Designing a minibinder for a MarR-type helix-turn-helix protein

This site asks a binder to cover nonpolar side chains that lie among charged and polar ones, and burying a charge without a partner is costly. The target is an HTH MarR-type domain-containing protein from Actinomycetes, and the binder is an 80-residue minibinder with two helices joined by a loop.

Target sequence: MIRDDEEPVGLGALDRVTWALRRAELAVQTLKEQRLRPLGMAAAHYTLLISVHSEPGLAGAELARRLNVTPQAVASLVTRLEGRGQLERREHPRHRHVQELHLTDAGREALRAADQVIADIERHITEGLGPEESAQLLTLLDHVSKTVRNA

Starting binder sequence: SRRRRRRRRRIRQLRRWAAEALRNIRFAERLLRDLRNGAIAGGEPAGEDDFEYQAARGNLRALREMYRVTLRALRAAEAA

Predicted starting complex, target first:
């Protein structure tokens, strides 16, 4: 149904906490994409590398569940990153049908370079806010998360 | 007057947000095309089911929504 005779839903939405969170998140996400692109990656590439690094041997299906995406979407990116020499699949020592994901040396180097970019963005944010406001923001964001879980 | 100054500040803010959203949309559109075409350095084409492509498309949709809402608010503020 076309809504050409109604005001947009949430006309005051720009002043709500949820819109402020969305705007800030979109701004940060866009900056990540911009700064990661010279490294030959988009942000989801970094997300997969850091996830595998944090939990070596993670199966692709489990990674998909944690990222709330389809196993096919993860498998597609994994295959491309294997082709770049950044990931490898290994058979699980006890469960032969499970393919474990591991970073290669090239994958660890790519992650290290990307993480420096992400850390620089974090530093820019915390310096712009200052230490007191940064700590307060973290506390408030945690509180929002807890409030939403208890709904 | 004070009311006129507040309105001008609101319009400037909305213009900044709209311009930012539009710049980000243009970047996101280029990124999505480059992923599809394999033009990311050292990359292969990302199919529509690929995690990288899906994430980039979702981000673009969100940016477009933000732009549309911001632009409507700007037009309303300018018409007042």
């Amino acid at each position: 149904m076309i809504r050409d005779d109604e005001e947009p839903v949430g006309l005051g939405a720009l002043d709500r906490v949820t819109w402020a969170l969305r705007r800030a998140e979109l701004a940060v996400q866009t900056l990540k994409e911009q700064r990661l692109r010279p490294l030959g990656m988009a942000a989801a590439h970094y997300t997969l590398l850091i996830s595998v690094h944090s939990e070596p041997g993670l199966a692709g299906a489990e990674l998909a569940r944690r990222l709330n995406v389809t196993p096919q979407a993860v498998a597609s990116l994994v295959t491309r990153l294997e082709g770049r020499g950044q990931l490898e699949r290994r058979e699980h020592p006890r469960h032969r049908h499970v393919q474990e994901l591991h970073l290669t040396d090239a994958g660890r180097e790519a992650l290290r370079a990307a993480d420096q970019v992400i850390a620089d963005i974090e530093r820019h944010i915390t310096e712009g806010l200052g230490p007191e406001e940064s700590a307060q923001l973290l506390t408030l964001l945690d509180h929002v998360s807890k409030t939403v879980r208890n709904a | 007057s004070r009311r006129r100054r507040r309105r001008r500040r609101r319009i400037r803010q909305l213009r900044r947000w709209a311009a930012e959203a539009l710049r980000n949309i243009r970047f996101a559109e280029r990124l999505l095309r480059d992923l599809r075409n394999g033009a990311i350095a050292g990359g292969e084409p990302a199919g529509e089911d690929d995690f990288e492509y899906q994430a980039a498309r979702g981000n673009l949709r969100a940016l477009r929504e933000m732009y549309r809402v911001t632009l409507r608010a700007l037009r309303a503020a300018e018409a007042a």

Every structure and verdict here is computed, and none comes from measurement. Edits always refer to binder residues, and the starting binder is the first running best.

1. Problem: Does Trp17→His + Phe51→Ile + Met66→Ser disrupt the binder's association with the target? Solution: Yes, predicted association is disrupted. On helix 2, Met66 lies against target Trp19, Arg22, Arg23 and Leu26, whereas the small serine reaches only Trp19. Ile51 loses target Leu67 and a backbone hydrogen bond to target Ala73, while His17 still meets target Arg23. Reduced nonpolar packing is a likely cause, though no edit is isolated.

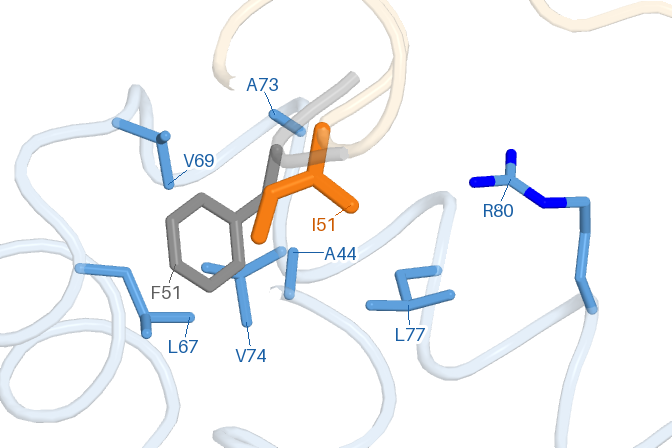
Phe51→Ile is shown with the old side chain gray, the new one orange and target residues, including Ala44, Leu67 and Leu77, blue. Here and below, any dashes link polar atoms that lie close in one sampled model; the discussion ignores those that don't recur across predictions.

2. Problem: Would the Leu14→Met + Asn24→His + Phe51→Met variant outcompete the running best for the target? Solution: Plausibly not; they are predicted to be evenly matched. On helix 1, Met14 gains packing against target Leu11 and Leu14, and His24 stays on target Thr30. Met51 gives up target Leu67 and Val69, so gains and losses may cancel.

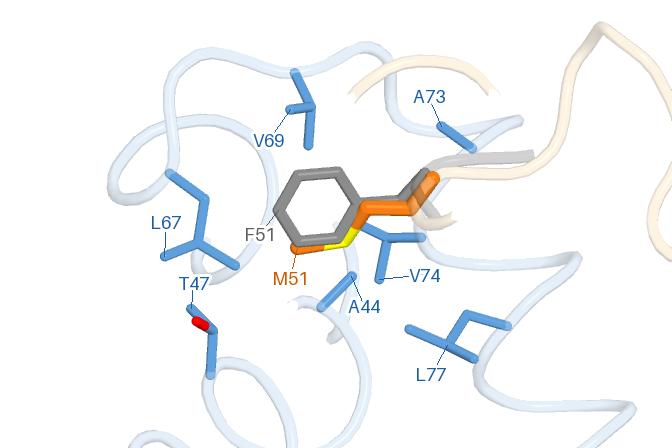
Phe51→Met is shown among target Ala44, Leu67, Val69 and Leu77.

3. Problem: Can Phe51→Met + Arg72→Trp be regarded as beneficial for engagement of the target? Solution: No, it is inconsequential in the prediction. Met51 retains target Ala44, Val69, Ala73 and Leu77, suggesting that a flexible nonpolar chain can stand in for the ring. Late in helix 2, Trp72 loses arginine's contact with target Pro8.

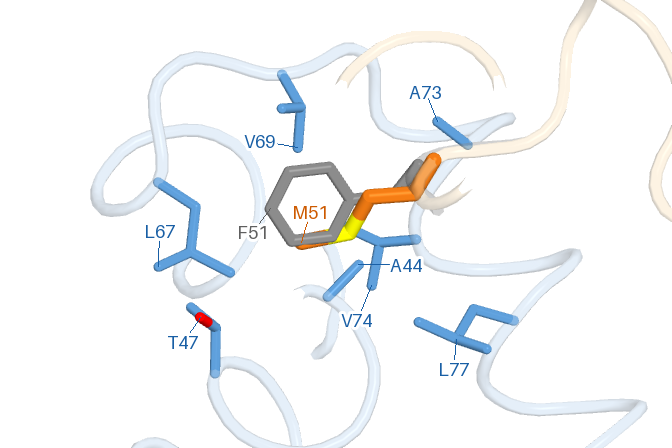
Phe51→Met is shown with target Ala44, Val69, Ala73 and Leu77.

4. Problem: Does Asp34→His + Gly43→Asp disrupt association with the target? Solution: Yes, modelled association is severely disrupted. On helix 1, His34 replaces a salt bridge to target Arg37 with a hydrogen bond. In the loop, Asp43 gains a salt bridge to target Arg84, but binder Glu44 and Asp50 slip off target Arg80 and Leu77, respectively. Either the lost charge pair or the loss of glycine's flexibility could be responsible.

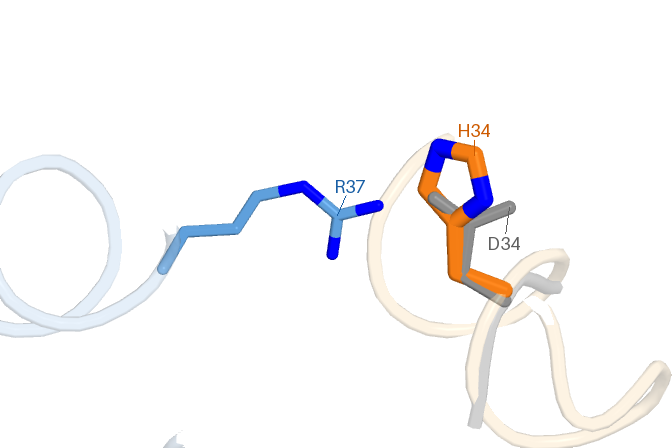
Asp34→His is shown beside target Arg37.

5. Problem: Would the Ile40→Arg + Glu44→Lys + Asp49→His variant outcompete the running best? Solution: No, it is expected to lose. Arg40 abandons isoleucine's packing against target Arg37 and Gly40 and sits near target Arg80, a like charge. Lys44 loses touch with that arginine, and His49 drops a hydrogen bond to target Gln72. A more positive loop probably suits this basic patch poorly.

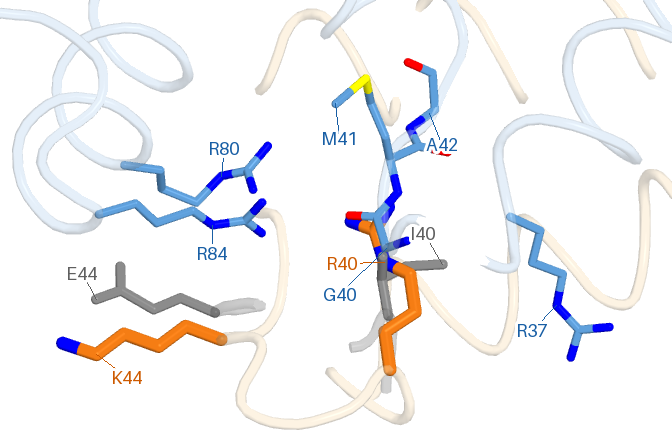
Ile40→Arg + Glu44→Lys is shown with target Arg37, Gly40, Arg80 and Arg84.

6. Problem: Can Leu31→Val + Asp34→Glu + Ala55→His be regarded as beneficial for engagement? Solution: No, it is predicted to be detrimental. On helix 1, the shorter Val31 loses leucine's packing against target Glu33 and Ala42. Glu34 keeps the salt bridge to target Arg37 without the close packing, and His55 only grazes the target. A looser fit may explain the decline.

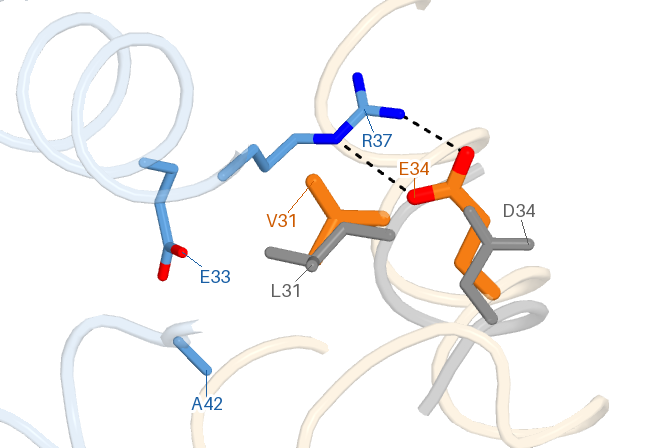
Leu31→Val + Asp34→Glu is shown with target Glu33, Arg37 and Ala42.

7. Problem: Does Asn24→Glu + Ile40→Phe + Ala73→Val disrupt association? Solution: No, predicted association is promoted, and this design becomes the running best. Phe40 keeps target Arg37 and Gly40 and extends over target Met41 and Ala42. Val73 settles against target Leu11 and Leu14, where alanine hardly reaches, and Glu24 stays on target Thr30. The larger nonpolar side chains plausibly bury more surface, though their contributions cannot be separated.

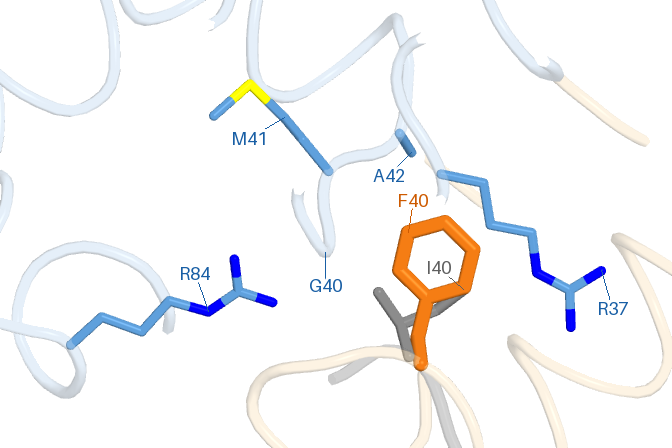
Ile40→Phe is shown with target Arg37, Gly40, Met41 and Ala42.

8. Problem: Would the Phe51→Ile + Ala62→Asp variant outcompete the running best? Solution: Plausibly not; as modelled, they look evenly matched. Ile51 trades target Ala44 and Leu67 for Val74, while Asp62 on helix 2 adds a salt bridge to target Arg22. Either both edits are tolerated or one offsets the other.

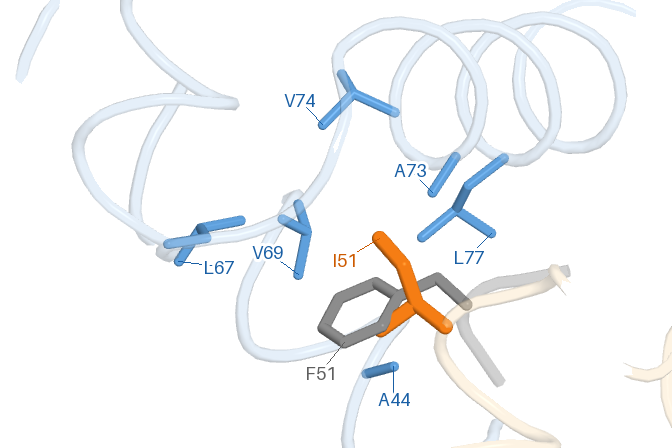
Phe51→Ile is shown among target Ala44, Leu67, Val74 and Leu77.

9. Problem: Can Phe40→His + Asp50→Trp be regarded as beneficial for engagement? Solution: No, it is computed to be strongly detrimental. His40 loses all of phenylalanine's packing, and Trp50 loses the salt bridge to target Arg80. Neither finds a lasting partner, so the more polar ring and the bulky replacement for an acid may together unseat the loop.

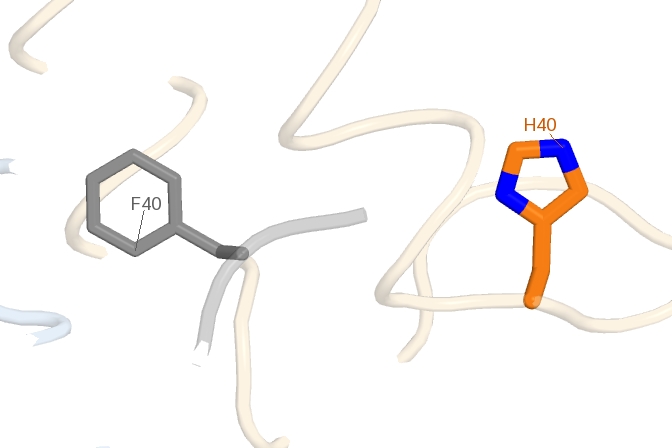
Phe40→His is shown with the old binder laid onto the new pose and no target residue near enough to draw.

10. Problem: Does Phe27→Tyr + Leu31→Phe + Asn59→Asp disrupt association? Solution: No, predicted association is essentially unaffected. Tyr27 preserves the contacts with target Glu33 and Gln34, Phe31 adds target Ala42, and Asp59 eases away from target Gln29. This face of helix 1 seems to have room for larger aromatic groups.

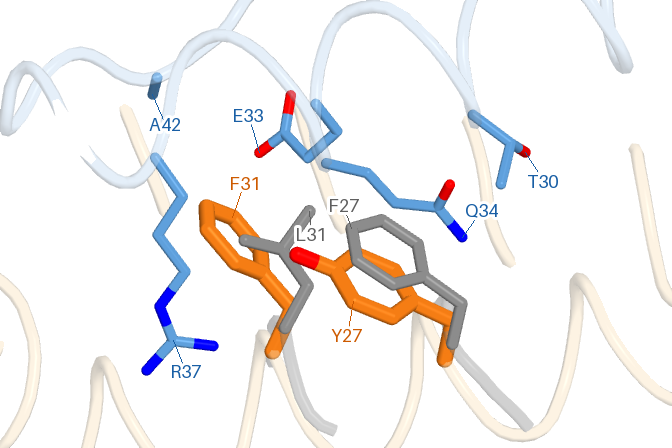
Phe27→Tyr + Leu31→Phe is shown with target Glu33, Gln34, Arg37 and Ala42.

11. Problem: Would the Glu44→Arg + Leu63→His variant outcompete the running best? Solution: No, it is predicted to lose by a wide margin. His63 on helix 2 keeps target Leu26 and adds a hydrogen bond to target Thr30, while position 44 only brushes target Arg80 before and after. These contacts do not explain the drop, though charge repulsion or burial of a polar ring might.

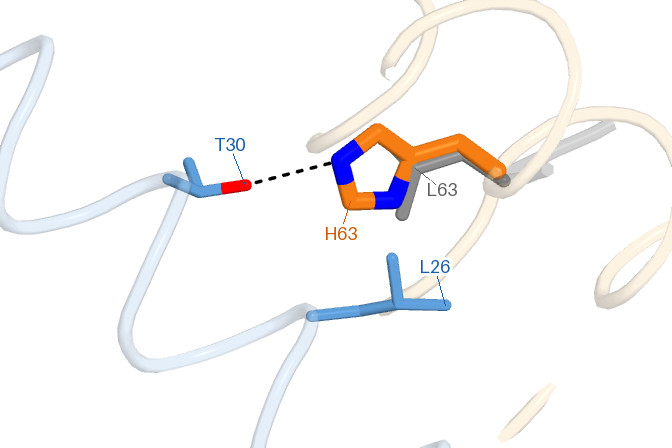
Leu63→His is shown beside target Leu26 and Thr30.

12. Problem: Can Arg30→Gln + Arg72→Ala be regarded as beneficial for engagement? Solution: No, it is modelled as inconsequential. Gln30 removes a positive charge near target Arg37 but gains no partner, and position 72 has no stable contact in either form. Both arginines appear peripheral.

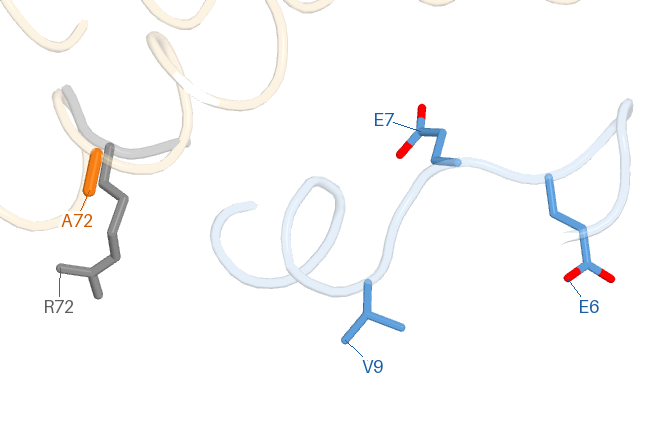
Arg72→Ala is shown with target Glu6, Glu7 and Val9.

13. Problem: Does Leu31→Ala + Glu52→Asp + Asn59→Gln disrupt association? Solution: Yes, computed association is disrupted. Ala31 no longer reaches target Glu33. Early in helix 2, Asp52 keeps the salt bridge to target Arg80 and touches target Ala42, but loses the hydrogen bond to target His45. New hydrogen bonds from Gln59 to target Leu26 and Thr30 apparently cannot make up for the shortened side chains.

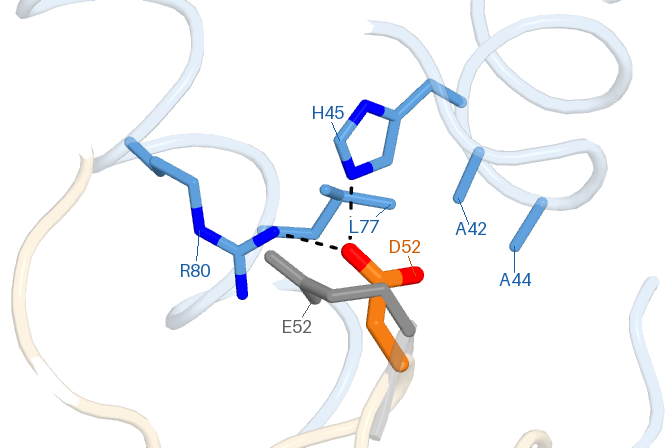
Glu52→Asp is shown with target Ala42, His45 and Arg80.

14. Problem: Would the Arg10→Phe + Trp17→Arg variant outcompete the running best? Solution: No, the prediction is that it would lose. On helix 1, Phe10 forfeits a salt bridge to target Asp15 and a hydrogen bond to the backbone of target Leu11. Arg17 loses target Leu14 and sets a positive charge against target Arg23. Both edits plausibly worsen the charge match.

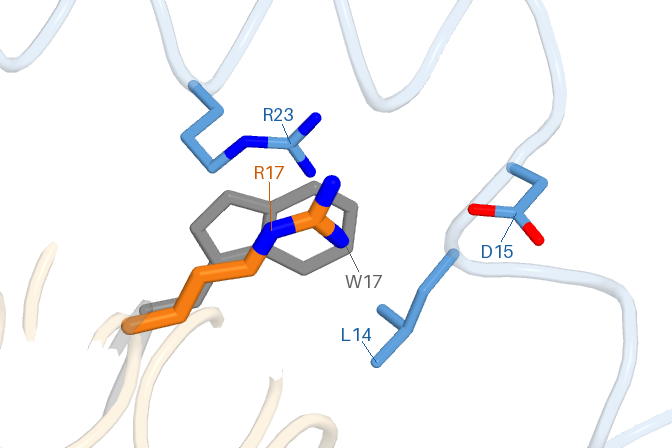
Trp17→Arg is shown with target Leu14, Asp15 and Arg23.

15. Problem: Can Leu31→Phe + Glu52→Asp be regarded as beneficial for engagement? Solution: No, it is expected to be detrimental. Phe31 keeps target Glu33, but Asp52 again loses target His45, and binder Asp50 stops packing against target Arg80. Since Phe31 is tolerated in design 10, the shorter acid is the likelier cause.

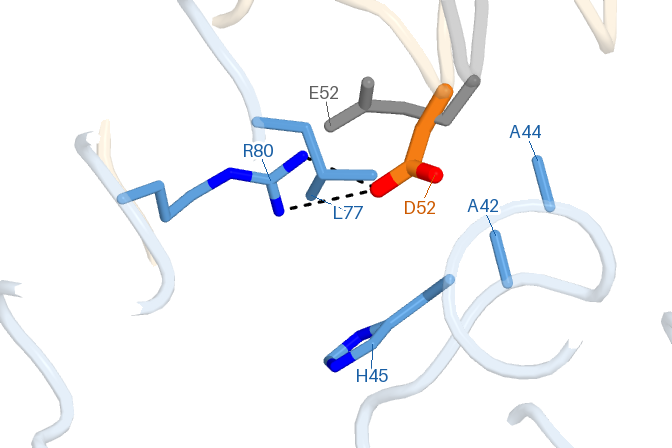
Glu52→Asp is shown among target Ala42, Ala44, His45 and Arg80.

16. Problem: Does Glu24→Lys + Leu31→Phe + Asp50→Ser disrupt association? Solution: No, modelled association is about the same. Ser50 gives up the salt bridge to target Arg80, while Lys24 adds target Ala27 and Phe31 adds target Ala42. That bridge seems dispensable here, perhaps because the new packing compensates.

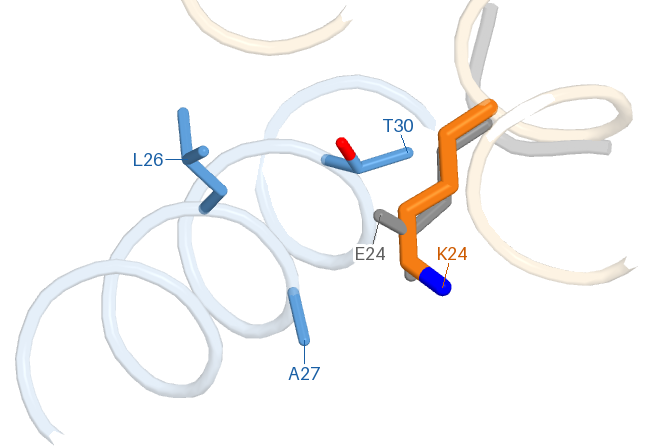
Glu24→Lys is shown with target Leu26, Ala27 and Thr30.

17. Problem: Would the Glu44→Asp + Ala80→Gln variant outcompete the running best? Solution: Yes, it is predicted to, and it becomes the running best. Where Glu44 merely skims target Arg80, Asp44 forms salt bridges with target Arg80 and Arg84. Nearby, binder Asp49 and Asp50 gain contacts with target Gln72, Ser76 and Leu77, although Glu52 loses its hydrogen bond to target His45. The terminal Gln80 scarcely meets target Leu11, so a better-placed loop charge is the more plausible explanation.

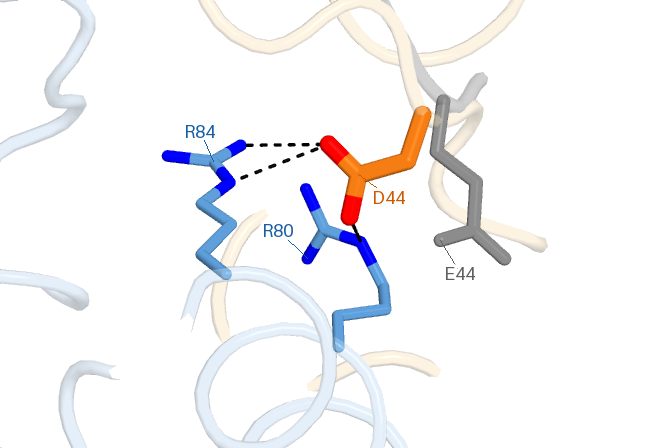
Glu44→Asp is shown with target Arg80 and Arg84.

The best design overall carries Asn24→Glu + Ile40→Phe + Glu44→Asp + Ala73→Val + Ala80→Gln. It is predicted to bind better than the starting binder, with a confidently modelled interface.

Final binder sequence: SRRRRRRRRRIRQLRRWAAEALREIRFAERLLRDLRNGAFAGGDPAGEDDFEYQAARGNLRALREMYRVTLRVLRAAEAQ

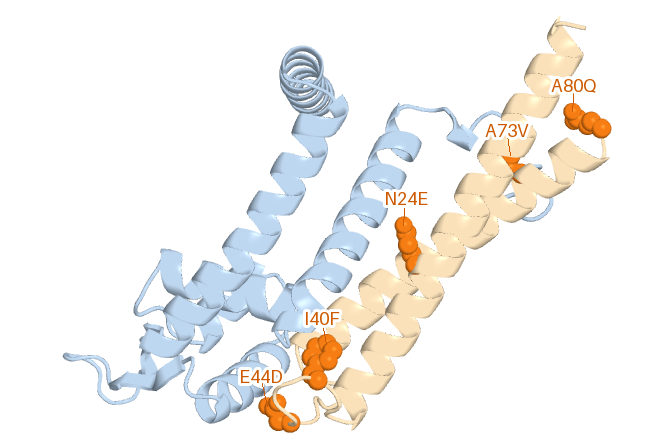
The final complex is shown with the target pale blue, the binder pale orange and the side chains that differ from the start as orange spheres.

The predictions favor a binder that offers acids to the target's arginines: Asp34 to target Arg37, Asp44 to target Arg80 and Arg84, and Glu52 to target Arg80. Reach seems to matter along with charge, with aspartate preferred at binder position 44 and glutamate at 52. They also favor substantial nonpolar side chains, with Phe40 over the target loop from Gly40 to Ala42, leucine or phenylalanine at binder position 31, and binder Trp17, Leu63, Met66 and Val73 along the target stretch from Leu11 to Leu26. Binder position 51 fills a nonpolar pocket but need not be aromatic, and positions 24 and 72 accept varied chemistry.

Because every design combines edits, these preferences are inferences. With that caution, the predictions argue against adding positive charge to the binder's loop or position 17, shrinking positions 31 and 66, removing the charges at 10 and 34, and placing histidine at 40 or 63.